Mutations in a nanobody modelled against Fusobacterium TraD

A phenylalanine in a loop near the end of the target chain is the most distinctive residue of this site, which is otherwise largely helical. The target is the conjugal transfer protein TraD from Fusobacterium, possibly a single domain of it, and the binder is a 119-residue nanobody. All structures and outcomes here are computed, and no statement about binding has been checked by experiment.

Target sequence: MNFLTKKRTAHLIQKGALLEIAGIDNIDTEILLGYLLWFKDVPEEKLEKLKVRGREEFKRRNRNFIK

Starting nanobody: QVKLEESGGGLVQAGRSLRLSCAASEHTDGFAIMGWFRQAPGKERESVAVINVLSDIISYADSVKGRFTISRDNAKKTLYLQMNSLKPEDTAVYYCAAEPIYSPKVVSWGQGTQVTVSS

In silico complex, binder last:
């Protein structure tokens, strides 16, 4: 297993890092999965608000890199 | 352990360009955040350009906006800084830094490359 497996692994690790950024990486696994499954119920009009919130946190982390 | 090595520095006249490279021991998708920093003699090290690898959001110091461009090539394990319209005040040692996804808050640094911009 090869380039495609490595790309999938990097992708999963990148998504997993978001749990640490959000401060929920240590919550109960069943609770986390249940929370993530609610994403199917998020109305499309709220997706832009989520994106804005995420972008602002990434900008904050850039500003604080090496502090 | 991640190793970073900068290259591409040198002596150039004001108004000219340089491209810095930072060779990493890991693919750039393996980092959460990467950046370029610089330190001029007698001054504190300052952030020049930072890229959040998770979202590709880029931040620049005000003094370099519009002149410098950060980019990365995952396959080549390389972070770049294209420096255009160089000024004497850009003279500094330039450092690459990166935080691996799997070792958060553990920042790796390169040894630096000197950029000297003459009038």
């Amino acid at each position: 297993m090869n380039f495609l497996t490595k790309k999938r692994t990097a992708h999963l690790i990148q998504k997993g890092a978001l749990l640490e950024i959000a401060g929920i990486d240590n919550i109960d696994t069943e609770i986390l999965l249940g929370y993530l499954l609610w994403f199917k119920d998020v109305p499309e009009e709220k997706l832009e608000k989520l994106k804005v919130r995420g972008r602002e946190e990434f900008k904050r982390r850039n500003r604080n890199f090496i502090k | 352990q991640v190793k970073l090595e900068e290259s591409g520095g040198g002596l150039v006249q004001a108004g000219r360009s340089l491209r810095l490279s930072c060779a990493a021991s890991e693919h750039t998708d393996g980092f959460a955040i990467m950046g370029w920093f610089r330190q001029a003699p007698g001054k504190e090290r300052e952030s020049v350009a930072v890229i959040n690898v998770l979202s590709d959001i880029i931040s620049y110091a005000d003094s370099v906006k519009g002149r410098f461009t950060i980019s990365r090539d995952n396959a080549k394990k390389t972070l770049y800084l294209q420096m255009n319209s160089l000024k004497p005040e850009d003279t500094a040692v330039y450092y690459c830094a990166a935080e691996p996804i799997y070792s958060p808050k553990v920042v790796s640094w390169g040894q630096g490359t000197q950029v000297t911009v003459s009038s």

Residues are numbered sequentially along each chain, without an antibody numbering scheme. At the start, the target's loop residues Phe65 and Ile66 rest against the binder's framework and nearby CDR residues. CDR2 covers target Phe58 and Asn62, while CDR1 and CDR3 reach target Gln14. Each round mutates the working design, meaning the best nanobody so far, and is judged against it.

Round 1 makes I33R in CDR1, where the isoleucine packs against target Asn62 and Phe65. The mutation is expected to enhance affinity and is carried forward. Arg33 stays on Phe65 and hydrogen-bonds to the backbone of target Arg61, despite their like charges. Binder Glu99 also meets Phe65, and binder Lys105 forms a salt bridge with target Glu20. A side chain that reaches farther than isoleucine may fit this spot better.

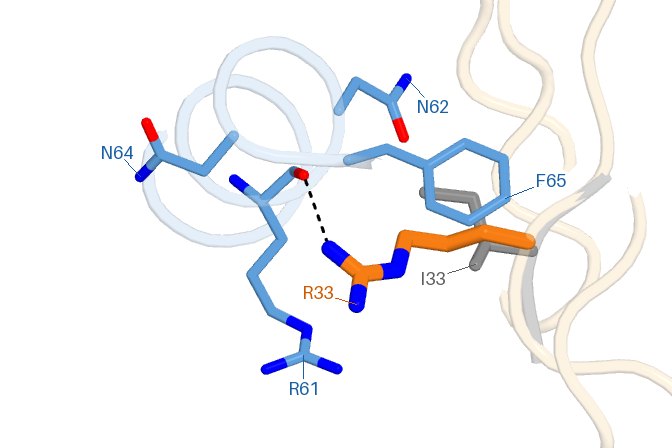
I33R is shown with the old side chain in gray, the new one in orange, and target Arg61, Asn62, Asn64 and Phe65 in blue. The close-ups each come from a single predicted structure, whose polar contacts are dashed; the text goes by what most predictions agree on, which may be fewer bonds.

Round 2 combines G35D in CDR1 with N52I in CDR2. Gly35 grazes target Phe65, and Asn52 lies against target Phe58. The variant is far inferior by the score and is discarded. It has no reliable modelled pose. Burying a carboxylate beside Phe65 could be costly, but either mutation may be responsible.

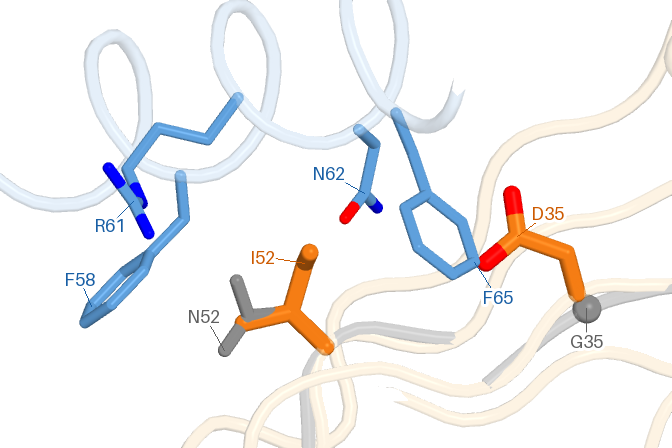
G35D and N52I are laid onto the earlier design's pose, near target Phe58, Arg61, Asn62 and Phe65.

Round 3 tests R33G, removing the side chain that spans target Arg61 and Phe65. A much weaker binder is expected, and Arg33 stays. The complex can no longer be modelled with confidence, probably because glycine leaves Phe65 partly uncovered and loosens CDR1.

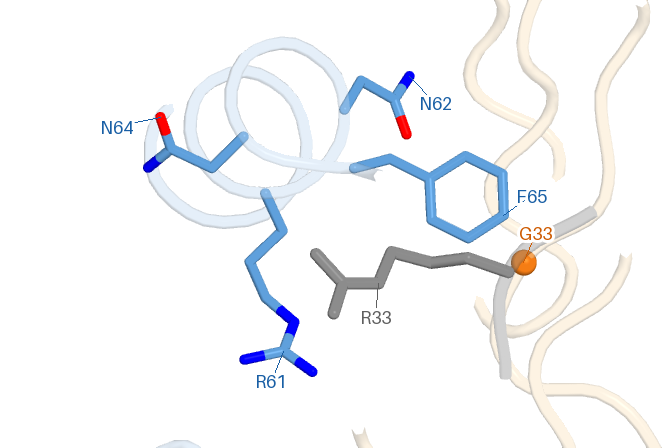
R33G is shown beside target Arg61, Asn62, Asn64 and Phe65.

In round 4, M34F replaces a CDR1 methionine that only brushes target Phe65. It underperforms in silico and is dropped. The phenylalanine makes no closer contact, and the salt bridge from binder Lys105 to target Glu20 disappears. This position usually faces a nanobody's core, so the ring may disturb internal packing.

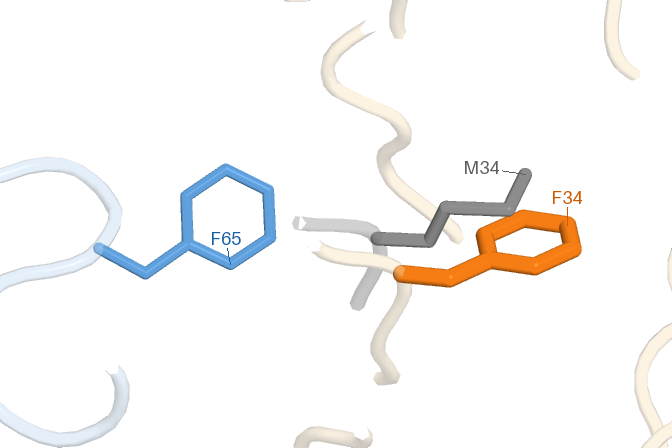
M34F is shown with target Phe65.

Round 5 introduces G30F at a CDR1 position with no consistent target contact. The variant outperforms the working design in silico and replaces it. Phe30 lies on target Lys6, Thr9 and Ala10, and binder Glu26 gains a salt bridge to Lys6, although Lys105 loses its own to target Glu20. The ring probably helps by burying a previously unused stretch of helix.

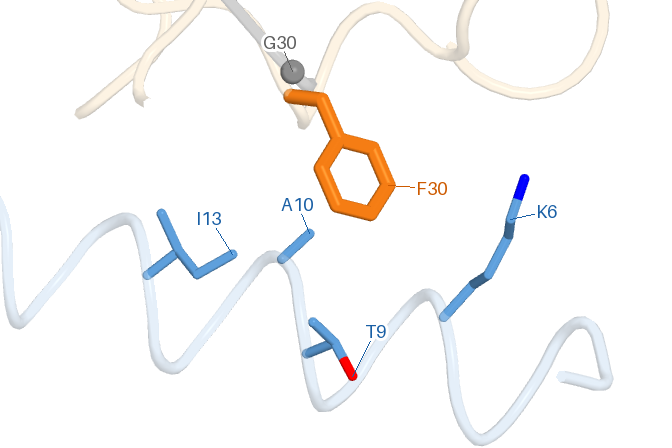
G30F is shown with target Lys6, Thr9, Ala10 and Ile13.

Round 6 pairs D29E in CDR1 with S59G in CDR2. Asp29 makes a backbone hydrogen bond with target Gln14, while Ser59 packs against and hydrogen-bonds to target Asn62. Together the mutations are expected to reduce affinity sharply, and neither is kept. Glu29 preserves the backbone bond and reaches target Lys7, whereas Gly59 hardly meets Asn62. The missing serine hydroxyl is a plausible cause, though its effect is not isolated.

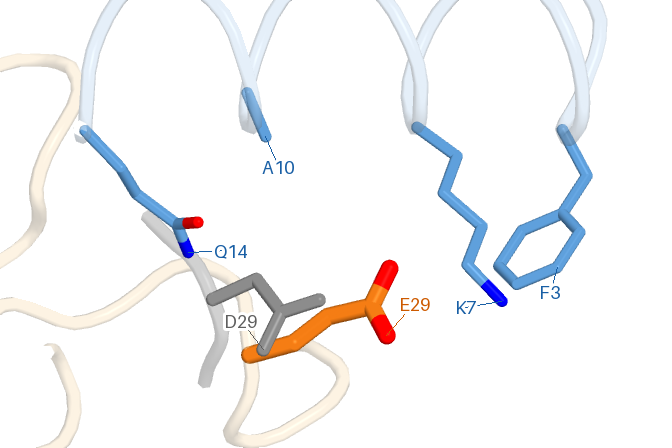
D29E is shown with target Phe3, Lys7, Ala10 and Gln14.

Round 7 makes I101Y in CDR3, where the isoleucine sits on target Ile13 and Gln14. The result is far inferior by the score, so the isoleucine remains. Tyr101 keeps these partners and adds target Ala17, so lost contacts do not explain the decline. The large ring may crowd the helix.

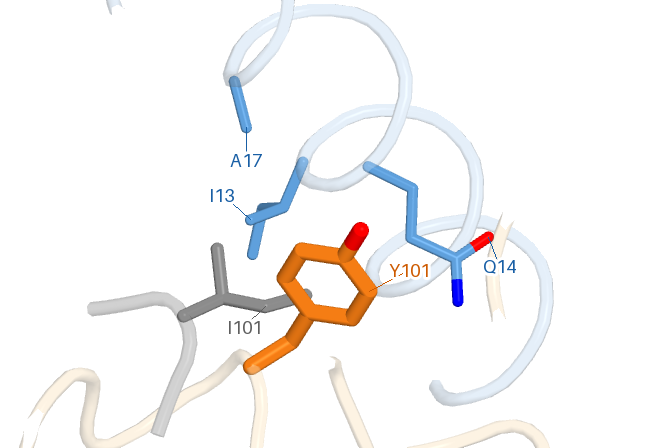
I101Y is shown with target Ile13, Gln14 and Ala17.

Round 8 tries R33L, giving up the arginine that touches target Phe65 and bonds to the Arg61 backbone. Predicted affinity is essentially unchanged, and Arg33 is retained. Leu33 packs on target Asn62 and Phe65. The hydrogen bond thus seems dispensable, perhaps because leucine still covers Phe65 and avoids the repulsion from Arg61.

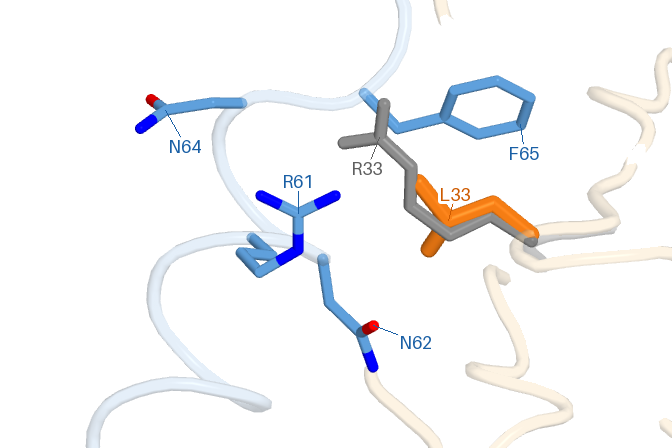
R33L is shown with target Arg61, Asn62, Asn64 and Phe65.

In round 9, N52R alone alters the CDR2 asparagine that rests on target Phe58. It is expected to be a far weaker binder and is rejected. As with the variant containing N52I, no dependable pose emerges. The position may need a compact polar residue, and arginine would also bring positive charge toward target Arg61.

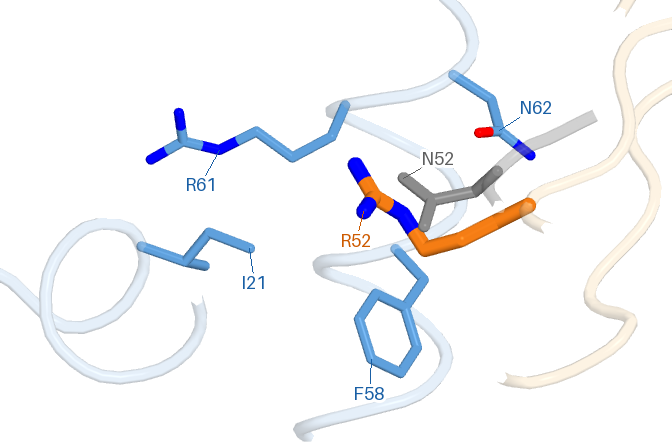
N52R is shown near target Ile21, Phe58, Arg61 and Asn62.

Round 10 places A97K in CDR3, where the alanine lightly touches target Phe65 and Ile66. It underperforms by a wide margin in silico and is set aside. Lys97 packs on Phe65 and hydrogen-bonds to the backbone of target Phe65 and Lys67, and the binder's Lys105 salt bridge returns. However, binder Val107 loses Phe65 and Ile66, and binder Ser59 stops packing on target Asn62. The long, charged side chain appears to pry the target loop from its hydrophobic seat.

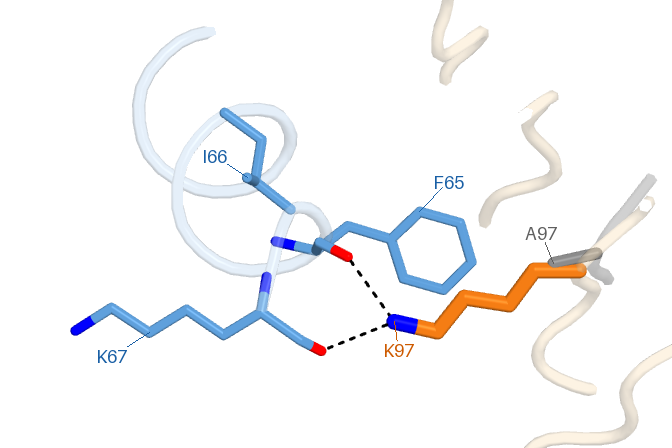
A97K is shown with target Phe65, Ile66 and Lys67.

Round 11 makes V107I at a CDR3 valine that contacts target Phe65 and Ile66. The two designs are comparable by the score, and valine stays. Isoleucine has the same partners, suggesting that its extra carbon is tolerated but adds little.

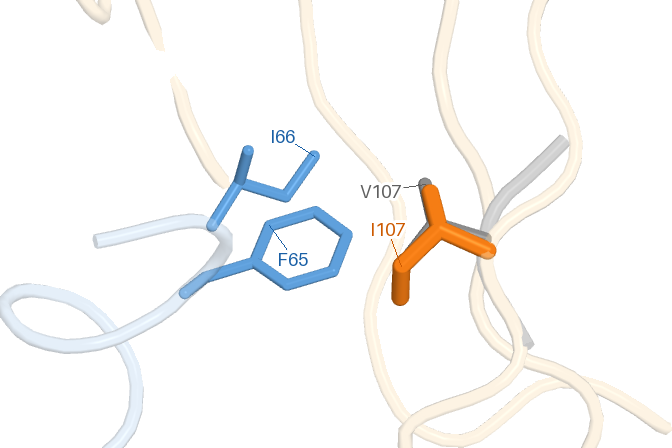
V107I is shown with target Phe65 and Ile66.

Round 12 joins I101V and P104L in CDR3. Ile101 lies on target Ile13 and Gln14, while Pro104 has no stable contact. A stronger binder is expected, and both mutations enter the working design. Val101 keeps the isoleucine's partners, and Leu104 reaches target Glu20 and Ile21. Binder Arg33 now packs on target Arg61, binder Glu99 forms a salt bridge with that arginine, and binder Ala97 settles against target Phe65. New hydrophobic burial and a resettled loop could both contribute, so neither mutation can be credited alone.

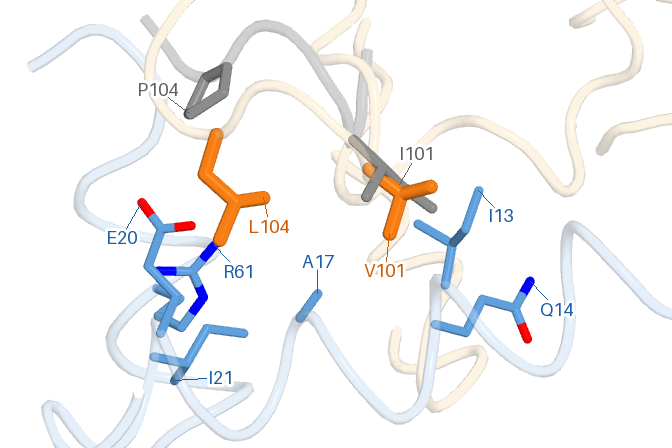
I101V and P104L are shown with target Ile13, Gln14, Ala17, Glu20, Ile21 and Arg61.

Round 13 tests V106S at a CDR3 position that does not regularly meet the target. It performs about equally in silico and is not adopted. Serine also makes no steady contact, which probably explains the tolerance, although binder Ala97 slips off target Phe65.

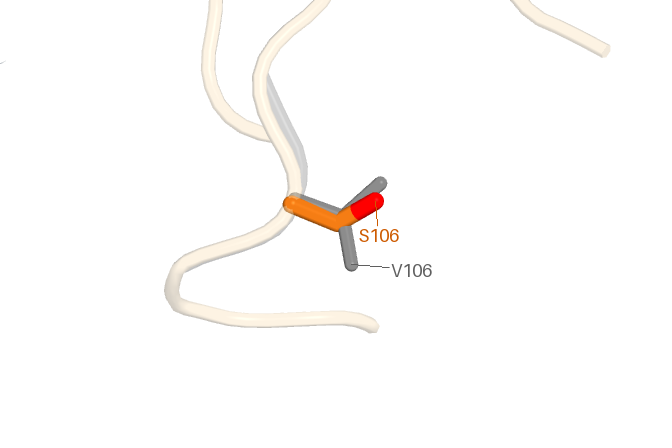
V106S is shown, with no target residue close enough to draw.

In round 14, F30S removes the CDR1 ring lying across target Lys6, Thr9, Ala10 and Ile13. The mutation is expected to reduce affinity, so Phe30 stays. Serine has no lasting contact, binder Glu26 loses its salt bridge to Lys6, and binder His27 leaves target Phe3. Together with round 5, this suggests that the ring anchors the neighboring part of CDR1.

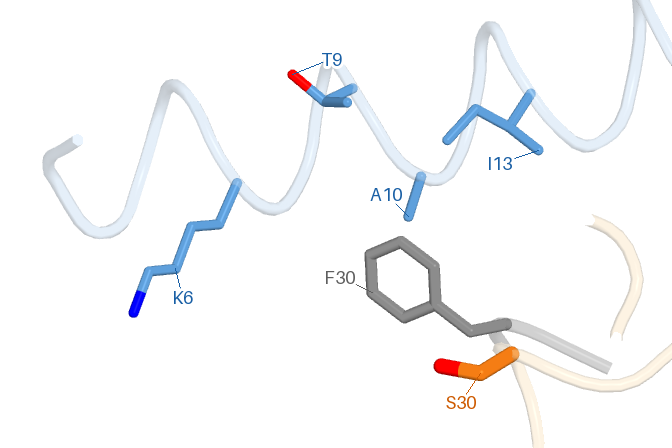
F30S is shown with target Lys6, Thr9, Ala10 and Ile13.

Round 15 makes P100L at a CDR3 proline with no persistent target contact. The score is about level, and proline is kept. Leucine finds no partner either, and binder Ala97 again loses its packing on target Phe65, apparently at little cost.

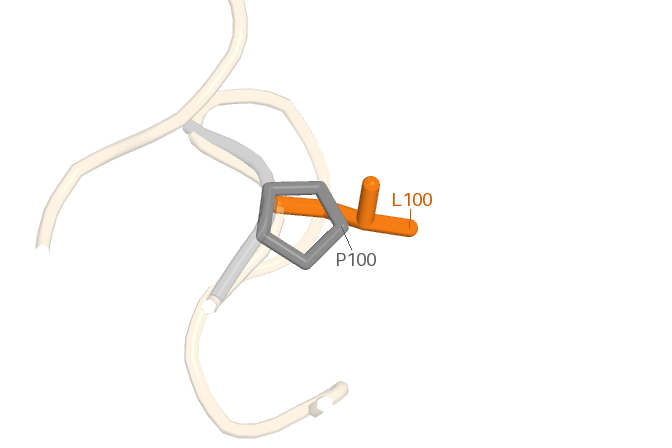
P100L is shown, with no target residue near enough to appear.

Round 16 combines R33M with V50Y in CDR2. Arg33 engages target Arg61 and Phe65, and Val50 touches target Asn62 and Phe65. The pair is inferior by the score and is not retained. Both new residues pack on Asn62 and Phe65. Tyr50 and binder Ser47 reach target Ile66, and binder Asn52 hydrogen-bonds to Asn62. However, Asn52 and binder Ile57 leave target Phe58, and Ile57 also loses target Arg55. The tyrosine's bulk may displace CDR2, but the two mutations cannot be separated.

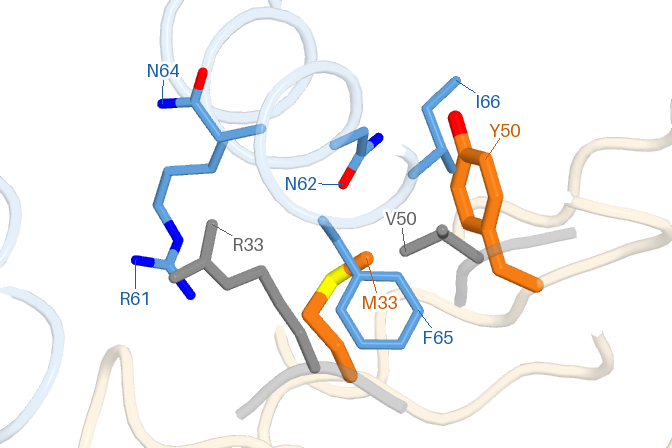
R33M and V50Y are shown with target Arg61, Asn62, Asn64, Phe65 and Ile66.

Round 17 pairs L54F in CDR2 with K105G in CDR3. Leu54 contacts target Gln14 and Phe58, while Lys105 has no steady partner in this design. Little change in affinity is expected, and the working design stands. Phe54 additionally reaches target Ala17, Leu18 and Ile21, and Gly105 remains without a stable contact. The contacts do not explain why the broader packing brings no net gain.

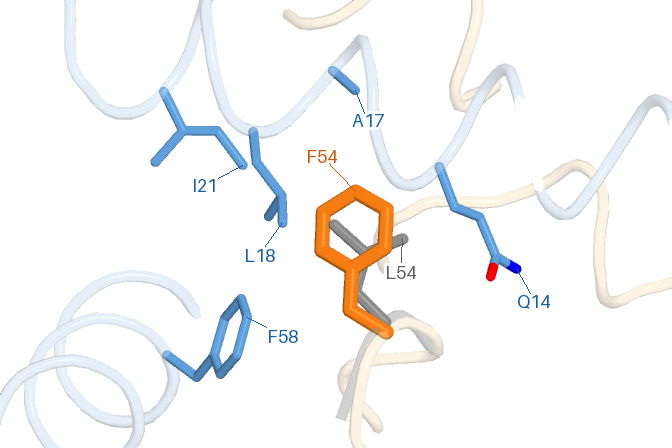
L54F and K105G are shown with target Gln14, Ala17, Leu18, Ile21 and Phe58.

The best design overall comes from round 12 and carries G30F, I33R, I101V and P104L. It far outperforms the starting nanobody in silico, and its interface is predicted with confidence.

Final nanobody: QVKLEESGGGLVQAGRSLRLSCAASEHTDFFARMGWFRQAPGKERESVAVINVLSDIISYADSVKGRFTISRDNAKKTLYLQMNSLKPEDTAVYYCAAEPVYSLKVVSWGQGTQVTVSS

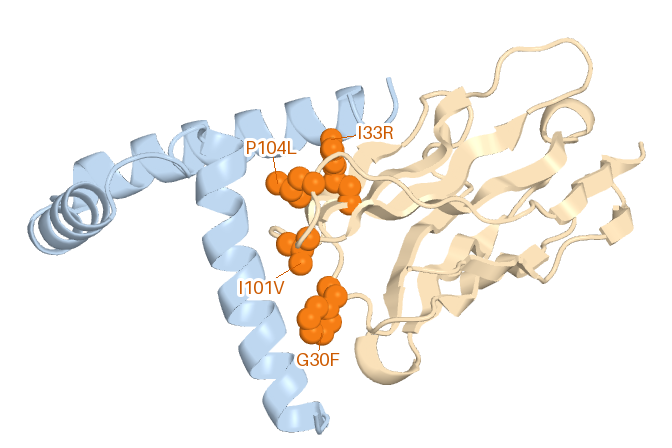
The whole final complex is shown with the target in pale blue, the binder in pale orange, and side chains that differ from the start as orange spheres.

The predictions favor a hydrophobic seat for target Phe65 and Ile66, built from binder Phe37, Val50, Ala97, Val107 and Trp109, with isoleucine equally acceptable at 107. Binder position 33 needs a substantial side chain against Phe65, and arginine or leucine serves. The favored CDR2 keeps Asn52, Leu54, Ser55 and Ile57 around target Phe58, with Ser59 bonded to target Asn62, while binder Glu99 pairs with target Arg61.

Along the target's N-terminal helical region, the predictions favor an aromatic ring at binder position 30 over target Lys6 to Ile13, a compact aliphatic residue at 101 and, in combination with Val101, leucine at 104 against target Glu20 and Ile21. Binder positions 100 and 106 tolerate the substitutions tried. The changes to avoid are glycine at 33, a small residue at 30, phenylalanine at 34, arginine at 52, lysine at 97 and tyrosine at 101. The combinations G35D with N52I, D29E with S59G, and R33M with V50Y are also disfavored.